Researcher: The target is a DtxR family transcriptional regulator from a Thermococci archaeon: MPVTHRLEDYLKAIFLLTLGGRVTRVKEISEALGVSRSTVTSALRTLSEKGLVKHEHYGYVELTPRGAELARALYERNKLLHVFLREILGVNEEVAERDACSMEHHLSAETLEKIKELVVEAMRKDNRRLSDLGPGEEGKVLRIVGHPIIKKKLLGMGITPGVKIRVERVAPLGDPIEVKAGGTLLSLRKEEADCIWVDQ

The starting binder is a nanobody, numbered sequentially rather than by an antibody scheme: QVQLQESGGGLVQPGGSLRLSCAASGSISSFDVLGWYRQDPGKGRELVALIADHSKILYAGSVKGRFTISRDNAKNTVYLEMSSLKPEDTAVYYCNAIRLRRGFGVENFWGQGTQVTVSS

Predicted structure:
Amino acid sequence: MPVTHRLEDYLKAIFLLTLGGRVTRVKEISEALGVSRSTVTSALRTLSEKGLVKHEHYGYVELTPRGAELARALYERNKLLHVFLREILGVNEEVAERDACSMEHHLSAETLEKIKELVVEAMRKDNRRLSDLGPGEEGKVLRIVGHPIIKKKLLGMGITPGVKIRVERVAPLGDPIEVKAGGTLLSLRKEEADCIWVDQ
Amino acid sequence: QVQLQESGGGLVQPGGSLRLSCAASGSISSFDVLGWYRQDPGKGRELVALIADHSKILYAGSVKGRFTISRDNAKNTVYLEMSSLKPEDTAVYYCNAIRLRRGFGVENFWGQGTQVTVSS
């Protein structure tokens, strides 16, 4: 049963609003999506005809088991894409959010599987972020992932793929982090160190 | 097991302001939904505000424009800034966090609640 791009947004909204056994109403869905209540009511009628939602005459809305399954899959797809854009490609939060929403309705199952494989590989336990290292630990910079401004700063400091980097000191609160990279002692914020992946 | 601890409740005059905080014992960046609910004695729990999908914020109509939900992932804390408080805002306020698990599992965590009283 095909679900259109706009109907999928309603399913995700209802899914998130009803997590943990909560119920939701047309008003809440309308506010979450920024559309009129009449538009929500029309979408709910279509979703009900497709067997994806129940809209009881006391005004609250819930997903059917089939609707919940589909909605969860749509949400998890968006979450996977968001992680890929943020953690693998280093796209900033606002752009990643927008692009994940644009992409999620247009990708084949094969493409999503390949993206998932990349995310899983990049998040393996033996690939660590610099922020996860303690004093005296070192690694070789594998990649820099994060906001372009931070990425440009780190590259300008000489932190590039292939450079050996060692944590010298970590301040008592975990920030800043003093590192030795290419023979130079540098001080990094935790959020900057979070962008540096190392191979140990 | 994540634990949630609210603070910042208290007694305030109408028109006043309060800031509620909810400290989590673990990373809040792993949660799919973060929110605030409130409950009057003898009534059901109602939504006040939530953050879903990292960026989608929803407010109950009765608090829109007066309350602001936010989060600080570095401090593992969720906030509710309340202004222009009214006697009808008097309630126990609960922090809520929900995390999806593989295989359709859902983890649902609640704080113990903090009392907000707006005296008339």
């Amino acid at each position: 049963m095909p679900v259109t791009h706009r109907l999928e947004d309603y399913l995700k909204a209802i899914f998130l609003l009803t997590l943990g056994g909560r119920v939701t109403r047309v008003k809440e869905i309308s506010e979450a999506l920024g559309v009129s209540r009449s538009t929500v009511t029309s979408a709910l009628r279509t979703l009900s005809e497709k067997g994806l939602v129940k809209h009881e005459h006391y005004g609250y809305v819930e997903l059917t088991p089939r609707g919940a399954e589909l909605a969860r899959a749509l949400y998890e797809r968006n979450k996977l894409l968001h992680v890929f854009l943020r953690e693998i490609l280093g796209v900033n939060e606002e752009v990643a959010e927008r692009d994940a929403c644009s992409m999620e309705h247009h990708l084949s199952a094969e493409t999503l599987e390949k993206i998932k494989e990349l995310v899983v590989e990049a998040m393996r336990k033996d690939n660590r972020r610099l922020s996860d290292l303690g004093p005296g630990e070192e690694g070789k910079v594998l990649r820099i992932v994060g906001h372009p401004i931070i990425k440009k700063k780190l590259l300008g400091m000489g932190i590039t793929p292939g450079v050996k980097i060692r944590v010298e000191r970590v301040a008592p609160l975990g920030d800043p982090i003093e590192v030795k990279a290419g023979g130079t002692l540098l001080s990094l914020r935790k959020e900057e160190a979070d962008c540096i992946w190392v191979d140990q | 097991q994540v634990q949630l601890q609210e603070s910042g409740g208290g007694l305030v005059q109408p028109g006043g302001s309060l800031r509620l905080s909810c400290a989590a014992s673990g990373s809040i960046s792993s949660f799919d939904v973060l929110g605030w609910y409130r409950q009057d004695p003898g009534k059901g729990r109602e939504l006040v505000a939530l953050i879903a999908d990292h960026s989608k914020i929803l407010y109950a109509g009765s608090v829109k424009g007066r309350f602001t939900i936010s989060r600080d992932n570095a401090k593992n804390t969720v906030y509710l800034e309340m202004s222009s408080l009214k006697p009808e805002d008097t309630a126990v306020y609960y922090c809520n966090a929900i995390r999806l698990r593989r295989g359709f599992g859902v983890e649902n965590f609640w704080g113990q609640g903090t009392q907000v009283t707006v005296s008339s």

Where does it sit?

Modeller: Against a largely helical surface. Its CDR3 loop covers target Phe15, Leu19, Arg72 and Tyr75, CDR1 reaches Tyr75 and Lys79, CDR2 meets Leu16 and Tyr75, and the framework touches Arg22. All structures and binding effects here are computed, not measured, and may be mistaken.

Researcher: Binder Val33, in CDR1, grazes target Leu16 and Leu19. Suppose Val33Ala were present. Would the nanobody become a poorer binder?

Modeller: Yes, a poorer one is predicted. The mutant has no reliable pose, so its contacts are unknown. Alanine may leave a gap beside those leucines.

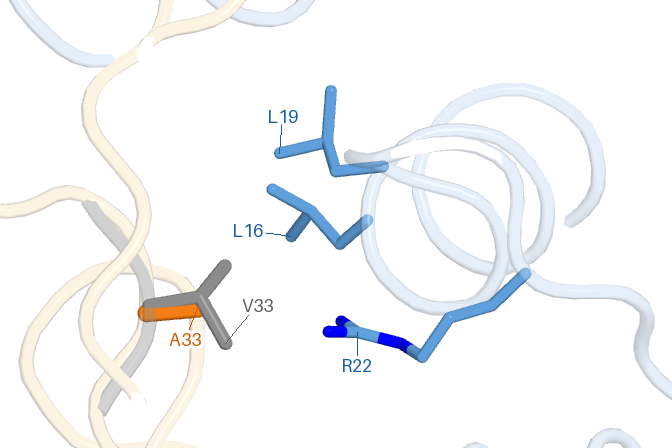
Val33Ala laid onto the starting pose, with the old side chain gray, the new one orange, and target Leu16, Leu19 and Arg22 blue. Throughout, dashed lines are the polar contacts of just the one model drawn; only those that persist from model to model count as bonds in the text.

Researcher: Binder Asp32, also in CDR1, forms a salt bridge with target Lys79, and both hydrogen-bonds to and rests against Tyr75. Categorise Asp32Ser: affinity-enhancing, affinity-reducing or affinity-neutral.

Modeller: Affinity-reducing, by prediction, with no dependable placement. Serine can hydrogen-bond, but it probably cannot replace the negative charge facing the lysine.

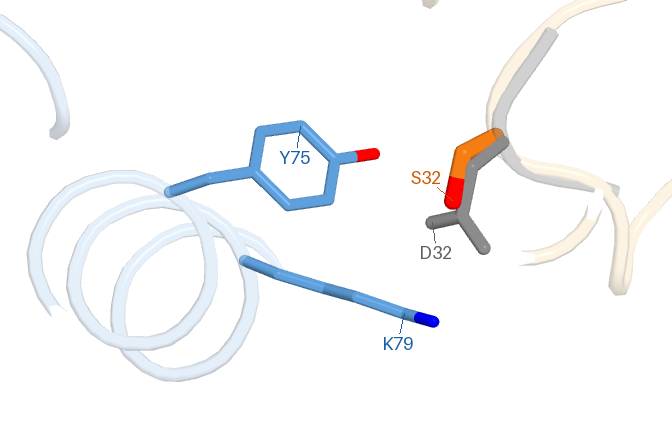
Asp32Ser laid onto the starting pose, with target Tyr75 and Lys79.

Researcher: Binder Ile98, in CDR3, lies against target Leu19. Does the Ile98Val mutant retain less affinity than the parent, meaning the best design so far?

Modeller: No, it is predicted to hold more, and it becomes the parent. Valine still meets Leu19, so the contacts don't explain the gain. Perhaps the smaller hydrophobic side chain fits more easily.

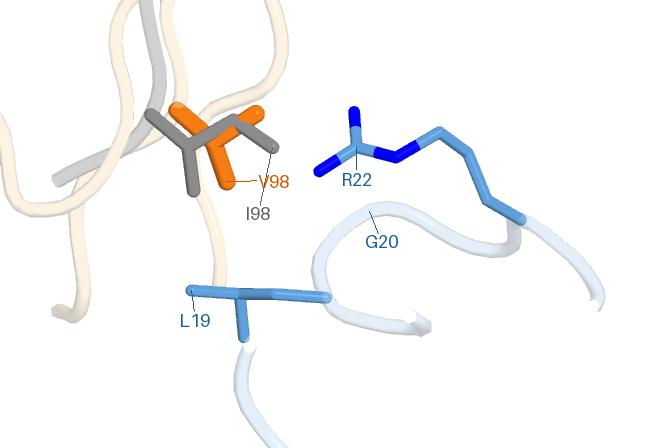
Ile98Val with target Leu19, Gly20 and Arg22.

Researcher: Binder Asp32 still engages target Tyr75 and Lys79. How does Asp32Arg affect the thermodynamic favourability of binding?

Modeller: It goes down sharply in the prediction, and no clear pose emerges. A long, positive side chain would remove the salt bridge and probably repel Lys79.

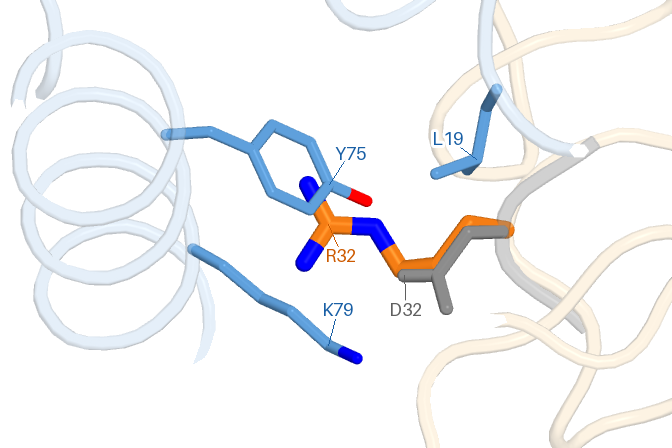
Asp32Arg laid onto the parent's pose, with target Leu19, Tyr75 and Lys79.

Researcher: Binder Leu50, in CDR2, just reaches target Leu17. Suppose Leu50Arg were present. Would this be a poorer binder?

Modeller: Yes, a far poorer one is expected, with its position unresolved. Bringing a bulky, charged group against a hydrophobic patch is probably costly, because the charge must shed water.

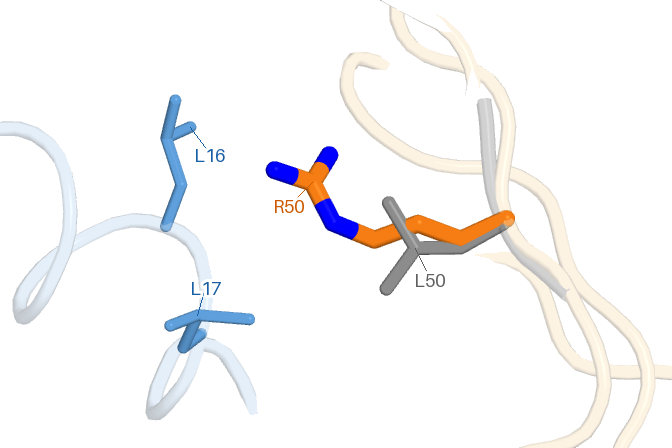
Leu50Arg laid onto the parent's pose, with target Leu16 and Leu17.

Researcher: In the parent, CDR3's Gly105 brushes target Arg72. Is Gly105Pro affinity-enhancing, affinity-reducing or affinity-neutral?

Modeller: Strongly affinity-reducing, as modelled, and without a trustworthy pose. Glycine permits backbone angles that proline's ring forbids, so the swap may distort the loop beside Arg72.

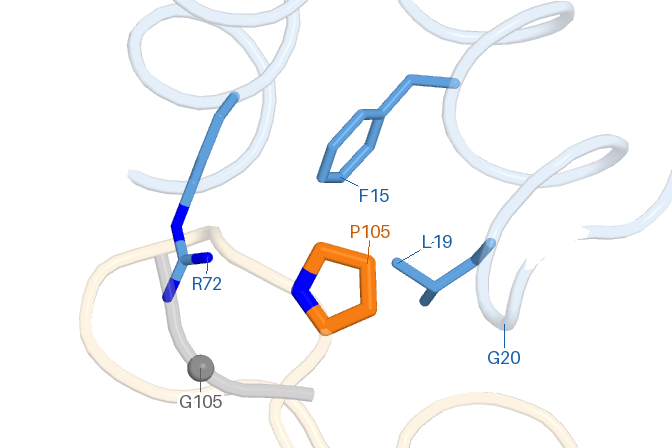
Gly105Pro laid onto the parent's pose, with target Phe15, Leu19, Gly20 and Arg72.

Researcher: Binder Arg101, in CDR3, hydrogen-bonds through its backbone to target Arg72. Does Arg101Tyr retain less affinity than the parent?

Modeller: Yes, it is predicted to retain much less, and it cannot be placed reliably. Tyrosine has the same backbone atoms, so that contact alone doesn't explain the loss. The arginine side chain might help maintain the loop's shape.

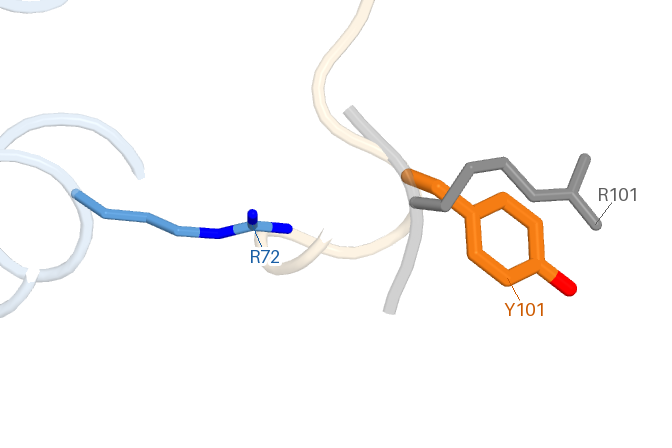
Arg101Tyr laid onto the parent's pose, with target Arg72.

Researcher: Its CDR3 neighbour Leu100 nestles among target Phe15, Leu19, Arg72 and Tyr75. What does Leu100Val do to the favourability of binding?

Modeller: Computed favourability falls steeply, leaving no settled pose. Valine is hydrophobic too, but it is shorter and branches nearer the backbone, so it probably cannot fill the same space.

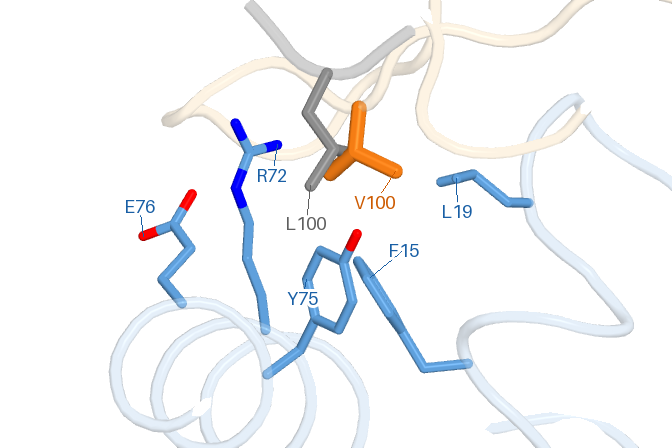
Leu100Val laid onto the parent's pose, with target Phe15, Leu19, Arg72 and Tyr75.

Researcher: Binder His54, in CDR2, leans on target His82. With His54Ser, would the nanobody become a poorer binder?

Modeller: Yes, a much poorer one, according to the prediction. Its new contacts are uncertain, but serine likely lacks the surface that a ring offers His82.

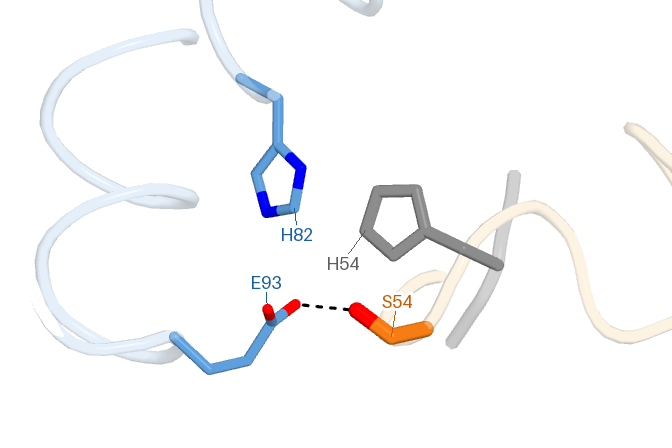
His54Ser with target His82 and Glu93.

Researcher: Binder Asn96, in CDR3, hydrogen-bonds to target Arg22. How would you categorise the effect of Asn96Tyr on affinity?

Modeller: As affinity-reducing, in the model. The tyrosine lies against target Leu19 and the pose shifts. Binder Val33 gains packing with Leu19, as do binder Leu50 and Leu58 with target Leu16. However, binder Asp32 loses its hold on target Tyr75, and framework Tyr37 loses its own hydrogen bond to Arg22. The added hydrophobic contact apparently does not repay those losses.

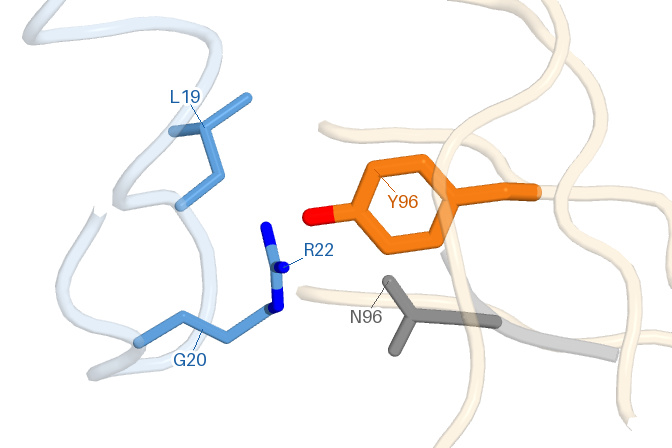
Asn96Tyr with target Leu19, Gly20 and Arg22.

Researcher: Binder Tyr59, in CDR2, makes glancing contact with target Glu31. Does the Tyr59Arg mutant retain less affinity than the parent?

Modeller: No, its predicted affinity is about the same, and the parent stays. Arginine also only skims Glu31, forming no salt bridge. Packing is lost between binder Leu58 and Glu31, and between binder Asn108 and target Gly20. These contacts may be too peripheral to matter much.

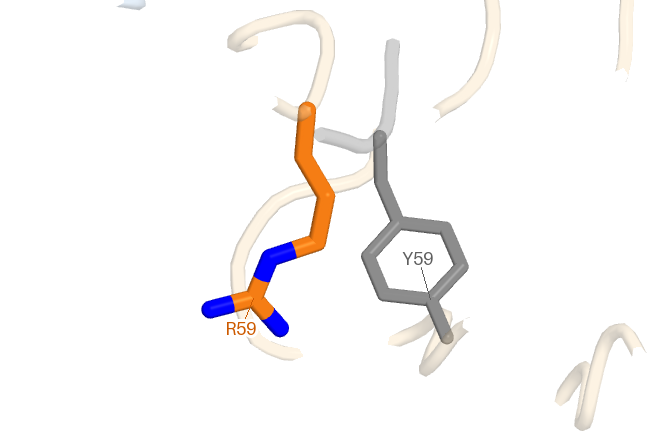
Tyr59Arg, with no target residue near enough to be drawn.

Researcher: Binder Ser55, in CDR2, hydrogen-bonds to target Glu93. How is the favourability of binding affected by Ser55Tyr?

Modeller: It is essentially unaffected in the prediction, so the swap is not kept. Tyrosine gives up the hydrogen bond and settles against target Lys12 and Leu16, plausibly an even trade.

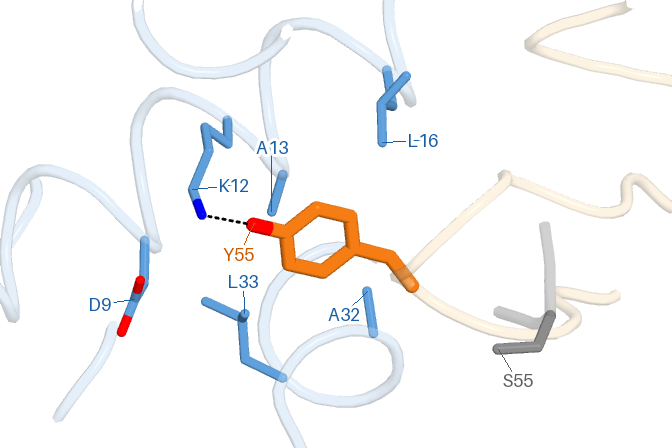
Ser55Tyr, with the parent laid onto the mutant's pose near target Lys12, Ala13, Leu16 and Ala32.

Researcher: Return to binder Asp32, with its links to target Tyr75 and Lys79. Suppose Asp32Gly were present. Would that make a poorer binder?

Modeller: Yes, a far poorer one is predicted, with no convincing pose. Glycine removes the side chain and may loosen CDR1. Serine, arginine and glycine all lack the negative charge, which suggests that the salt bridge matters.

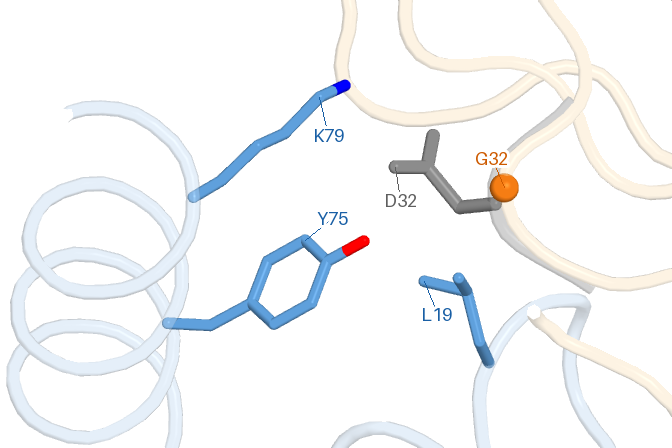
Asp32Gly laid onto the parent's pose, with target Leu19, Tyr75 and Lys79.

Researcher: In the parent, His54 rests on target His82, and CDR3's Phe104 on target Arg72. Categorise His54Tyr and Phe104Gly together: affinity-enhancing, affinity-reducing or affinity-neutral.

Modeller: Affinity-enhancing, as computed, so both join Ile98Val in the parent. Tyr54 spreads across target Lys79, His82 and Val83, while the Gly104 backbone hydrogen-bonds to Arg72. Binder Val33 gains packing with target Leu19, binder Leu58 trades target Glu31 for Leu16, and binder Asp32 lets go of target Tyr75. The larger ring may cover the helix better, or glycine may let CDR3 approach more closely. Neither swap appears alone, so neither can take the credit.

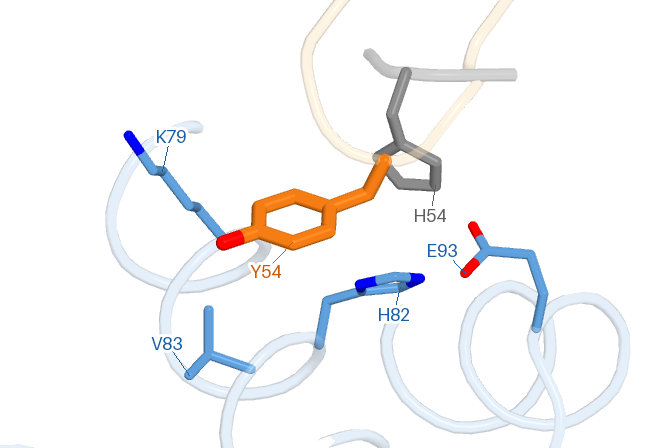
His54Tyr with target Lys79, His82, Val83 and Glu93.

Researcher: In this parent, Ser55 only brushes target Glu93 and Glu97. Does the Ser55Gly mutant retain less affinity?

Modeller: No, it is predicted to hold far more, and it becomes the parent. Glycine itself hardly reaches Glu93. Elsewhere, binder Tyr54 adds contact with target Tyr75, and binder Tyr37 leaves target Arg22 to lie against Gly20 and hydrogen-bond to its backbone. Binder Leu58 loses its packing with target Leu16. The benefit is probably indirect, with a more pliable CDR2 letting the nanobody seat better.

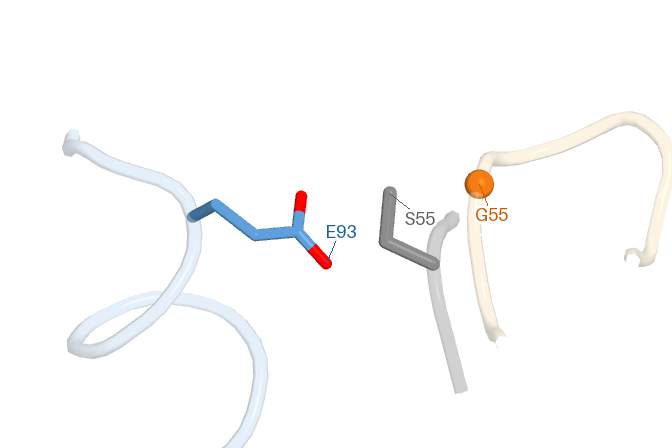
Ser55Gly with target Glu93.

Researcher: Binder Gly55 now has just that faint contact with target Glu93. How does Gly55Pro affect the thermodynamic favourability of binding?

Modeller: It is predicted to drop greatly, so glycine stays. Proline does press against Glu93, but binder Tyr37 loses its contacts with target Gly20, and binder Lys56 loses a salt bridge to target Glu97. The rigid ring may force a loop shape that gains local contact at the expense of the wider fit.

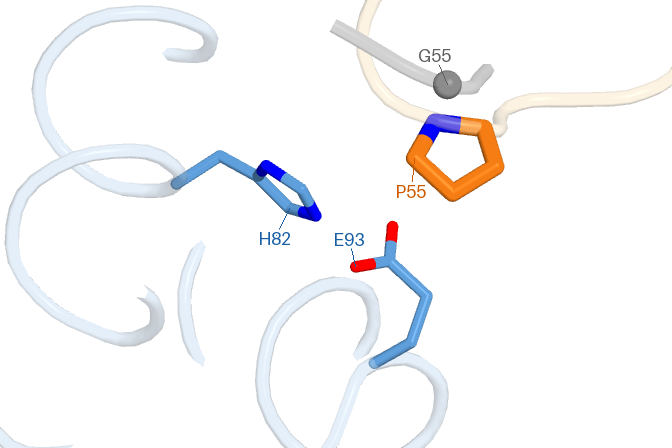
Gly55Pro with target His82 and Glu93.

Researcher: Which design comes out best overall?

Modeller: The one carrying His54Tyr, Ser55Gly, Ile98Val and Phe104Gly. It has a confidently modelled interface and is predicted to bind far better than the start: QVQLQESGGGLVQPGGSLRLSCAASGSISSFDVLGWYRQDPGKGRELVALIADYGKILYAGSVKGRFTISRDNAKNTVYLEMSSLKPEDTAVYYCNAVRLRRGGGVENFWGQGTQVTVSS

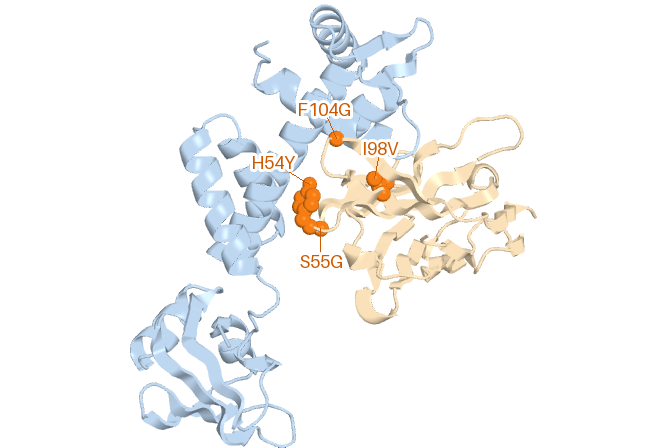
The whole final complex, with the target pale blue, the binder pale orange and the side chains that differ from the start as orange spheres.

Researcher: What does this target want from a binder?

Modeller: The predictions favour well-fitted hydrophobic side chains against its helices. That means leucine at binder position 100 for target Phe15 and Tyr75, valines at 33 and 98 for target Leu19, and leucine at 50 for target Leu16. Binder position 54 appears to want an aromatic ring against target His82, although tyrosine's advantage is seen only alongside Phe104Gly.

They also favour complementary polar groups, most clearly binder Asp32 facing target Lys79. In the best design, binder Asp53 shares that lysine, and binder Lys56 pairs with target Glu97. The backbones of binder Arg101, Gly104 and Gly105 hydrogen-bond to target Arg72, while framework Tyr37 holds the backbone of target Gly20. Glycine is preferred at binder positions 55 and 105, probably for the loop shapes it allows.

On the binder, the predictions argue against losing the acid at 32, shrinking 33, 54 or 100, placing arginine at 50 or tyrosine at 96 or 101, and stiffening 55 or 105 with proline.